Interviewer: A tryptophan stands out on the helical surface of our target, a DUF2867 domain-containing protein from Marinomonas, or possibly one domain of it.

The target sequence is MNKVIKTELPQDSLLRHRIQPSDFVDCYSVPSNLSPRQATDIVTDFPDWARLLVKIRNSVVSKFGLSSDGPEASDKVGFFPVESENDHELIAGFDDKHLDFRVSVISQDGRVFLSTWVHPHNIGGKIYLKTILPFHILIVRNALVRVHTMSN

The starting binder, a 94-residue minibinder, is HSKAERERRELLKLITRMVQSMIKDLRQNFETIVKEEDPAERRELFEILLRANQILYGFTVFVKSQAKGIFAAIFGALASQIQDLIDKIEKQLQ

This is the structural model for those sequences.
Amino acid sequence: MNKVIKTELPQDSLLRHRIQPSDFVDCYSVPSNLSPRQATDIVTDFPDWARLLVKIRNSVVSKFGLSSDGPEASDKVGFFPVESENDHELIAGFDDKHLDFRVSVISQDGRVFLSTWVHPHNIGGKIYLKTILPFHILIVRNALVRVHTMSN
Amino acid sequence: HSKAERERRELLKLITRMVQSMIKDLRQNFETIVKEEDPAERRELFEILLRANQILYGFTVFVKSQAKGIFAAIFGALASQIQDLIDKIEKQLQ
């Protein structure tokens, strides 16, 4: 884990156009030459419990006639629709009634940067974010360790 | 054998598998963090790990309180496993 550095969102990230005051933003980086797509495919290979959590959420949501997925998209990484992709950055994620979220994967200067943006819409979204935050940090740091390992 | 009872049982099975997988991953994180050479970083990571385990413990005990029979026993055993890991983390933070 000492290869993973908490850092600032890169200045040229397209996420910067979304950020509002009081939004959650974090960024972690690791040495790697993988492309944004290659790194994102590794990052979104989530641990089994995260996949099970999605299944549990979907089972509960379907009883109330609510959508179990984000918007339909022809291009996804893991569970997330790809919003944009260029040679430097891939952005994926979706909006829902409790929060909007995006992940950004940037590959530049021999480093991969993984950034997360969350805009909560209500108290439910804020409570969810605080509850999941320690798991998010562990998931992101471990995902970047895998990105570094697989880039060699 | 009602539809609602089958659905509740299947949900409890999914939650069991999820909690078991979370415990496994949190134990693996403990083994990685204990090897971190920087004392300040190691302490920060153990504090994050402790908070994750405390949240999972609270959830697991809540599910136990809502469950009956074999599932109450299962979630009791899972809560005990989480408490064991919390105890280990707290020793590292002493």
């Amino acid at each position: 884990m000492n290869k993973v550095i908490k850092t600032e969102l890169p200045q040229d990230s397209l996420l910067r156009h979304r950020i509002q005051p009081s939004d959650f933003v974090d960024c972690y980086s690791v040495p790697s030459n993988l492309s944004p797509r290659q790194a994102t495919d590794i990052v979104t290979d989530f641990p089994d419990w995260a996949r099970l959590l999605v299944k549990i959420r979907n089972s509960v949501v379907s009883k109330f006639g609510l959508s179990s997925d984000g918007p339909e998209a022809s291009d996804k990484v893991g569970f997330f629709p790809v919003e944009s992709e260029n040679d430097h950055e891939l952005i994926a994620g979706f909006d829902d009634k409790h929060l909007d979220f995006r992940v950004s994967v940037i590959s530049q200067d021999g480093r991969v940067f993984l950034s997360t943006w969350v805009h909560p819409h209500n108290i439910g979204g804020k409570i969810y974010l605080k509850t999941i935050l320690p798991f998010h940090i562990l998931i992101v740091r471990n995902a970047l360790v895998r990105v570094h390992t697989m880039s060699n | 054998h009602s539809k609602a009872e089958r659905e509740r049982r299947e949900l409890l099975k999914l939650i069991t598998r999820m909690v078991q997988s979370m415990i496994k991953d949190l134990r693996q994180n403990f083994e990685t963090i204990v090897k971190e050479e920087d004392p300040a970083e190691r302490r920060e990571l153990f504090e994050i790990l402790l908070r994750a385990n405390q949240i999972l413990y609270g959830f697991t005990v809540f599910v136990k309180s809502q469950a009956k029979g074999i599932f109450a026993a299962i979630f009791g055993a899972l809560a005990s496993q989480i408490q064991d890991l919390i105890d280990k983390i707290e020793k590292q933070l002493q």

How does the binder meet that tryptophan?

Designer: It is the target's Trp49, and the binder's first helix surrounds it with Met18, Ser21, Met22 and Asp25. The second helix covers a neighbouring target patch around Pro134 and Phe135. All structures and outcomes here are computed predictions, not measurements, and real binding may differ.

Interviewer: Taking the starting design as the incumbent, what happens when the binder's Asp25 goes to Gln?

Designer: Predicted binding is reduced. Gln still hydrogen-bonds to the target's Trp49 and rests against it, but elsewhere binder Leu11 leaves target Ile56, and binder Asn29 loses its hydrogen bond to target Asn142. The longer, neutral side chain may seat the helix differently.

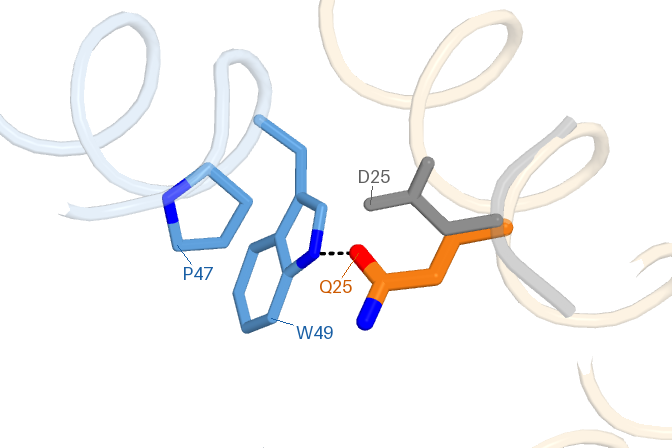
Asp25 to Gln beside target Pro47 and Trp49, with the old side chain gray, the new one orange and target residues blue. The close-ups each come from a single predicted structure, whose polar contacts are dashed; the text goes by what most predictions agree on, which may be fewer bonds.

Interviewer: What about Ile48 to Glu with Leu49 to Asp, on the binder's second helix?

Designer: The pair is predicted to be very harmful, leaving no reliable bound arrangement. Ile48 lies against the target's Pro134, Ile137 and Leu138, while Leu49 only grazes Leu138. Burying carboxylates on that nonpolar patch is probably costly, though neither mutation can be blamed separately.

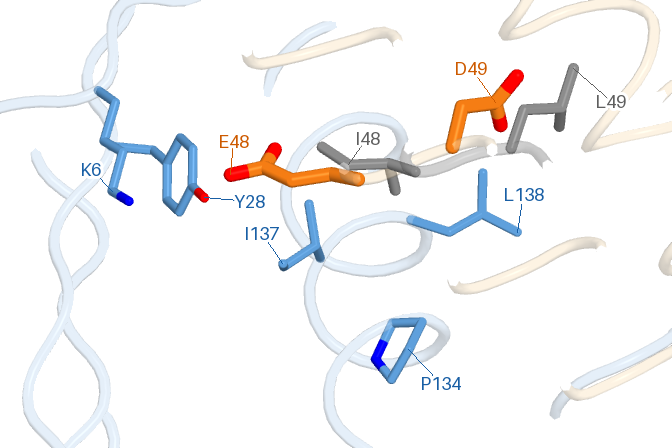
Ile48 to Glu and Leu49 to Asp, with target residues including Pro134, Ile137 and Leu138.

Interviewer: And Met22 to Ala?

Designer: The modelled interaction gets much weaker, and the binder's placement becomes uncertain. Met22 on the first helix reaches both Trp49 and Phe135 of the target. A methyl group presumably cannot fill the space between those rings.

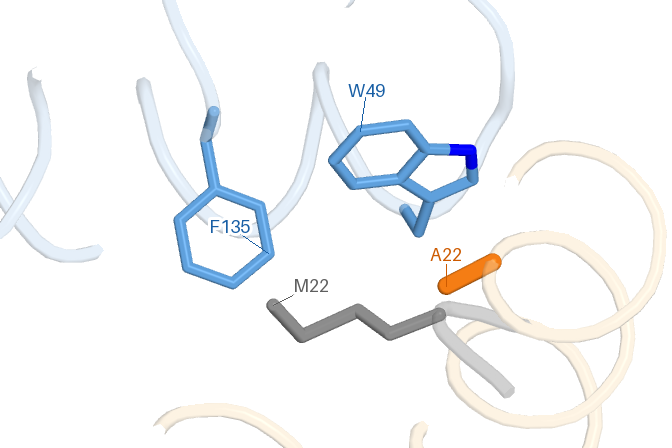
Met22 to Ala, with target Trp49 and Phe135.

Interviewer: How does Glu41 to Asp fare?

Designer: Predicted binding is sharply reduced. Glu41 on the second helix forms a salt bridge with the target's Arg141, whereas the mutant has no dependable docked position. Asp holds the same charge closer to the backbone, perhaps where it is poorly accommodated.

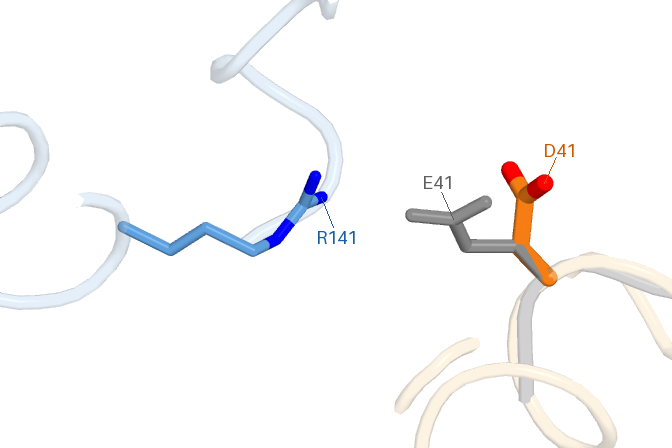
Glu41 to Asp near target Arg141, overlaid on the incumbent's pose.

Interviewer: Suppose Asp25 goes to Arg and Glu36 to Asp.

Designer: Together they are predicted to be very harmful, and no convincing complex emerges. Arg puts a long, positive side chain where Asp hydrogen-bonds to the target's Trp49. Glu36, in a loop, merely brushes target Met1 and Asn2, so I suspect position 25 more, without being able to separate them.

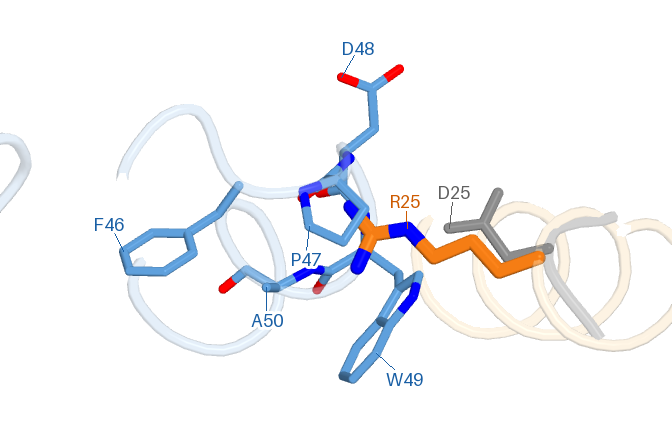
Asp25 to Arg amid target Phe46 through Ala50, overlaid on the incumbent's pose.

Interviewer: What comes of Met18 to Phe with Ala67 to Asn?

Designer: Predicted binding is greatly improved. Met18 on the first helix touches the target's Trp49, Leu52, Leu53 and Ile56. Phe keeps these except Leu52, and binder Leu11 lets go of Ile56. A broad, rigid ring may fill this hydrophobic hollow better than a flexible chain. Loop position 67 has no consistent target contact either way, so Phe is the likelier cause, though it is not tested alone. This mutant becomes the incumbent, and both mutations carry forward.

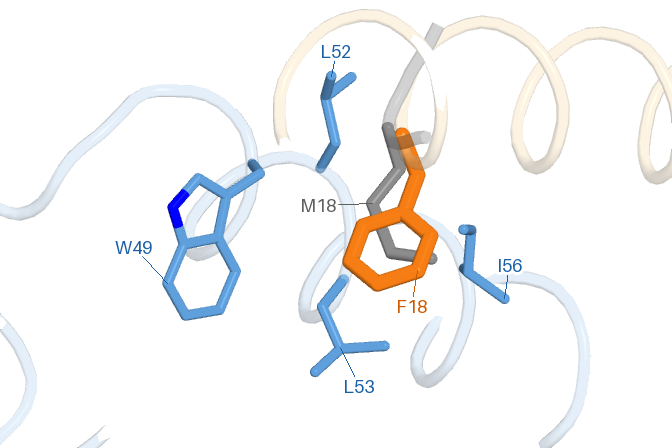
Met18 to Phe, with target Trp49, Leu52, Leu53 and Ile56.

Interviewer: On that incumbent, what do Ser21 to Gly and Leu45 to Tyr do?

Designer: The modelled interaction becomes far weaker. Ser21 hydrogen-bonds to the backbone of the target's Trp49, while Gly loses that bond and scarcely meets the residue. Tyr45, like Leu, leans on target Arg141, but the binder shifts and its Glu41 salt bridge breaks. The missing hydroxyl, glycine's poor helix propensity or tyrosine's bulk could each contribute.

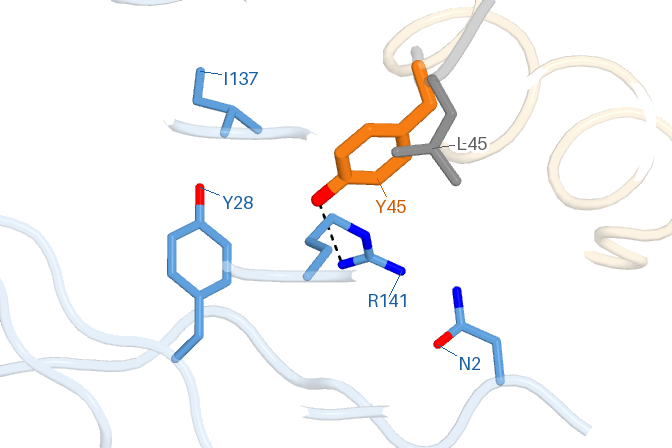
Leu45 to Tyr, with target Asn2, Tyr28, Ile137 and Arg141.

Interviewer: What about Ile48 to Met?

Designer: A large drop in predicted binding follows. Met keeps the target's Pro134 and Ile137 but loses Leu138, and the binder moves. Being nonpolar is apparently not enough here, and isoleucine's branched shape may be what lets it cover that patch.

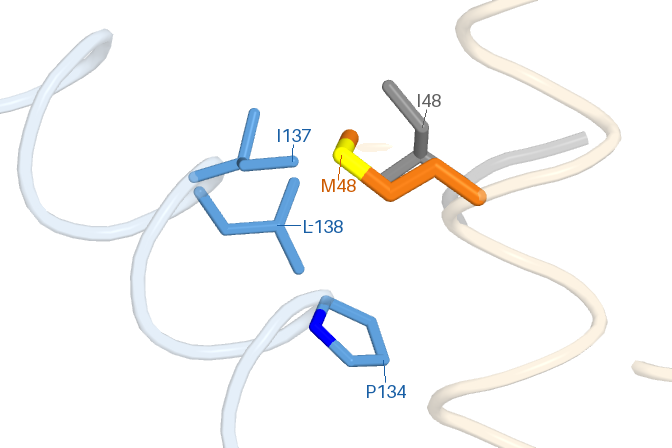
Ile48 to Met, with target Pro134, Ile137 and Leu138.

Interviewer: And Ile55 to Leu, further along that helix?

Designer: That is predicted to be harmful. Ile55 sits against the target's Thr131 and Phe135, and Leu retains both while adding Pro134. The contacts don't explain the loss, although moving the branch point outward might worsen the fit.

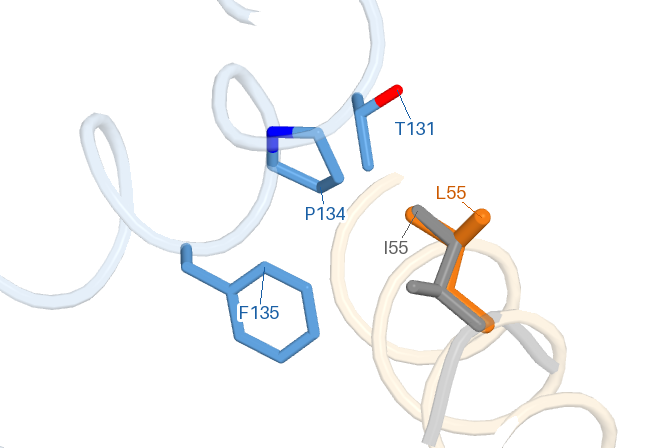
Ile55 to Leu, with target Thr131, Pro134 and Phe135.

Interviewer: How do Leu11 to Thr and Arg17 to Phe turn out?

Designer: Predicted binding falls steeply. In the incumbent, Leu11 touches the target's Val60, and Arg17 lies along Leu52, close to the like-charged Lys55. Thr makes no lasting contact, Phe only skims Leu52, and binder Ile15 loses target Ile56. Any relief from charge repulsion seems outweighed by looser packing along the first helix, but the two effects are entangled.

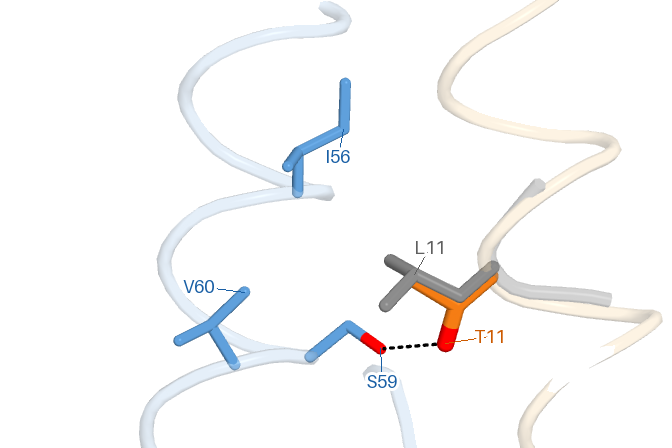
Leu11 to Thr, with target Ile56, Ser59 and Val60.

Interviewer: What happens with Asp25 to Leu?

Designer: The modelled interaction weakens greatly. Leu cannot make Asp's hydrogen bond to the target's Trp49, and it only grazes that residue and Asn142. Since Gln keeps the bond and also loses ground, the position seems to favor a short, charged acceptor.

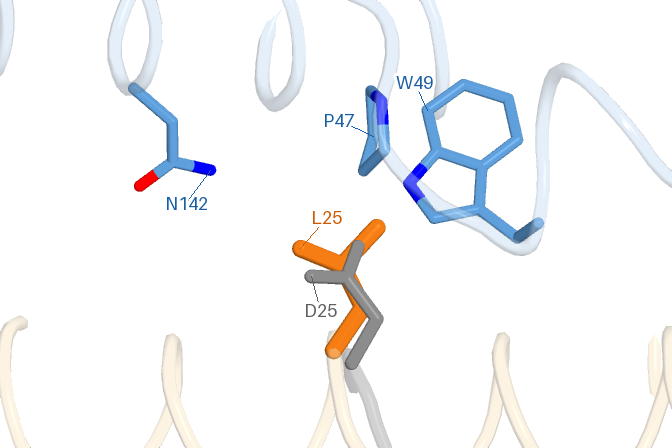
Asp25 to Leu, with target Pro47, Trp49 and Asn142.

Interviewer: And Ile55 to Phe?

Designer: It is predicted to be very harmful. Phe meets the same target residues, Thr131 and Phe135, while binder Arg17 moves away from target Lys55. Neither observation explains the drop. Taken with the Leu mutant, it suggests a space suited to isoleucine's compact shape.

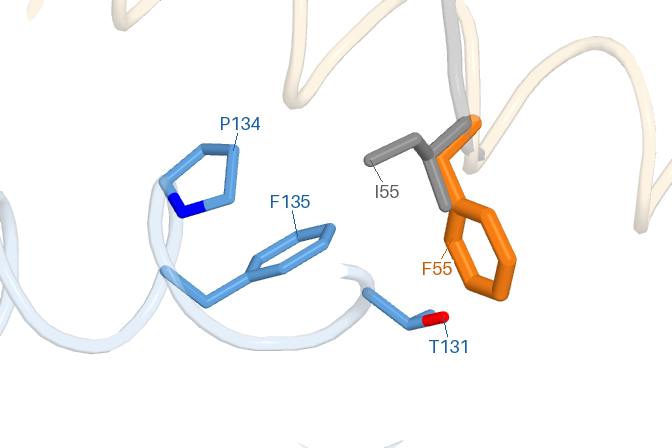
Ile55 to Phe, with target Thr131, Pro134 and Phe135.

Interviewer: What does Leu26 to Phe do?

Designer: Predicted binding is much reduced, with no trustworthy placement for the binder. Leu26 on the first helix makes only glancing contact with the target's Leu138, so lost contact explains little. The ring might crowd the interface or the binder's own helices.

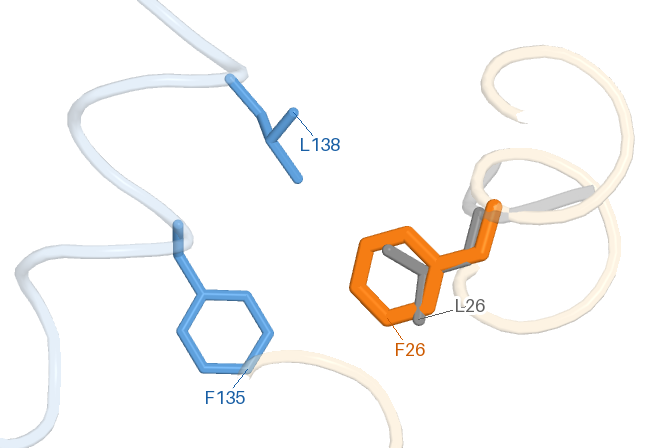
Leu26 to Phe near target Phe135 and Leu138, overlaid on the incumbent's pose.

Interviewer: How about Arg17 to Lys with Phe18 to Tyr?

Designer: The modelled interaction gets far weaker, and the docking becomes unreliable. Phe18 nestles among the target's Trp49, Leu53 and Ile56, where a tyrosine hydroxyl might be buried without a partner. Lys replaces the Arg resting on target Leu52 and remains positive like the nearby Lys55. Either mutation could be responsible.

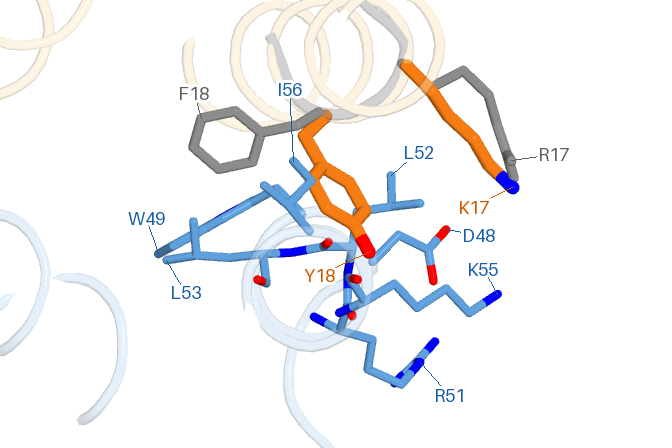
Phe18 to Tyr and Arg17 to Lys, overlaid on the incumbent's pose, with target residues including Trp49, Leu52, Leu53, Lys55 and Ile56.

Interviewer: And Glu41 to Leu?

Designer: Predicted binding is improved. The salt bridge to the target's Arg141 gives way to a faint contact, and binder Arg17 is no longer close to target Lys55. An exposed salt bridge often contributes little, and Leu favors helices while Asp does not, which could account for both mutants at this position. That is an inference, as the contacts offer no clear explanation. Leu41 carries forward in the new incumbent.

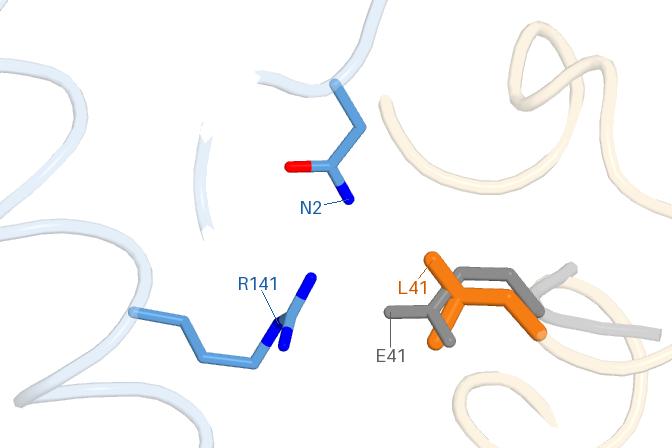
Glu41 to Leu, with target Asn2 and Arg141.

Interviewer: What does Met22 to Ala do in this background?

Designer: Again it is predicted to be very harmful, leaving no credible bound arrangement. Met22 still spans the target's Trp49 and Phe135, and the mutations gained since evidently cannot replace that link.

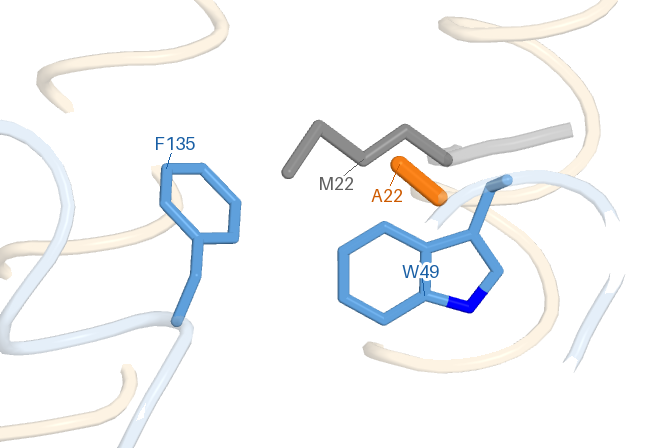
Met22 to Ala, drawn with the target's Trp49 and Phe135.

Interviewer: What about Ser2 to Lys with Arg27 to Gln?

Designer: Predicted binding is greatly reduced. Neither loop position 2 nor first-helix position 27 keeps in contact with the target, before or after. Yet the binder shifts, and its Ile15 loses target Ile56. Direct contacts don't account for this, so the effect may be indirect.

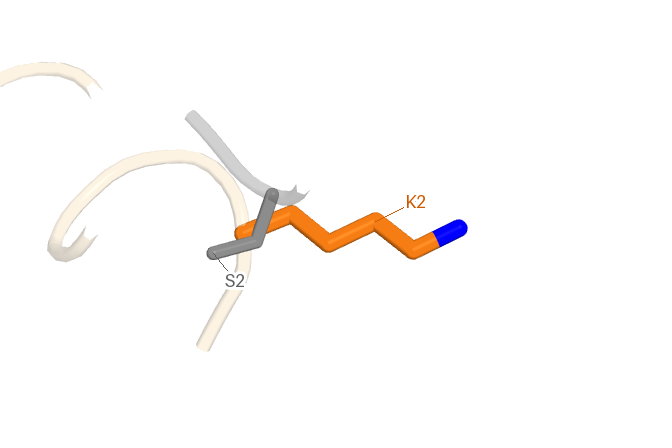
Ser2 to Lys, with the old binder overlaid on the new pose and no target residue near enough to draw.

Interviewer: Which design comes out best overall?

Designer: The one carrying Met18 to Phe, Glu41 to Leu and Ala67 to Asn. Its predicted binding is far better than the starting design's, and its interface is modelled with confidence.

Its sequence is HSKAERERRELLKLITRFVQSMIKDLRQNFETIVKEEDPALRRELFEILLRANQILYGFTVFVKSQNKGIFAAIFGALASQIQDLIDKIEKQLQ

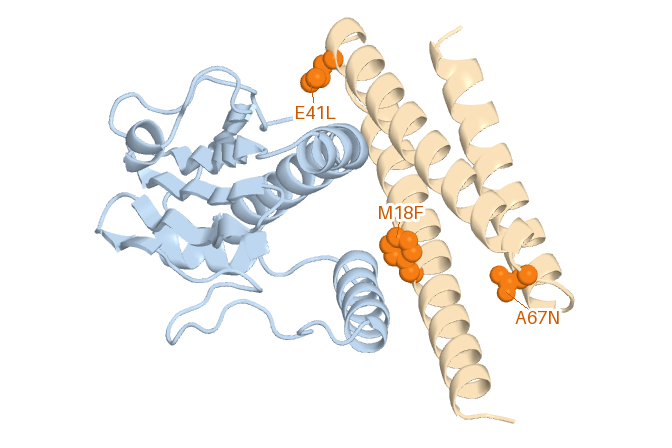
The final complex, with the target pale blue, the binder pale orange and side chains that differ from the start as orange spheres.

Interviewer: So what does this target want from a binder?

Designer: The predictions favor a close fit around the target's Trp49. On the binder, that means Phe18 in the hollow beside it, a long nonpolar Met22 reaching across to target Phe135, and the short hydrogen-bonding side chains of Ser21 and Asp25. The cases for Phe18 and Ser21 rest on paired mutations. Binder Leu11, Leu14 and Ile15 extend the hydrophobic contact along target Ile56.

On the second helix, the predictions favor isoleucine at 48, against target Pro134, Ile137 and Leu138, and at 55, against Thr131 and Phe135. Position 41 does better with Leu than with a salt bridge to target Arg141.

They argue against shrinking Met22, replacing Asp25 with a longer or nonpolar residue, enlarging Leu26, and reshaping either isoleucine. Charges or hydroxyls in the hydrophobic patches also look unfavorable, though that evidence comes only from paired mutations.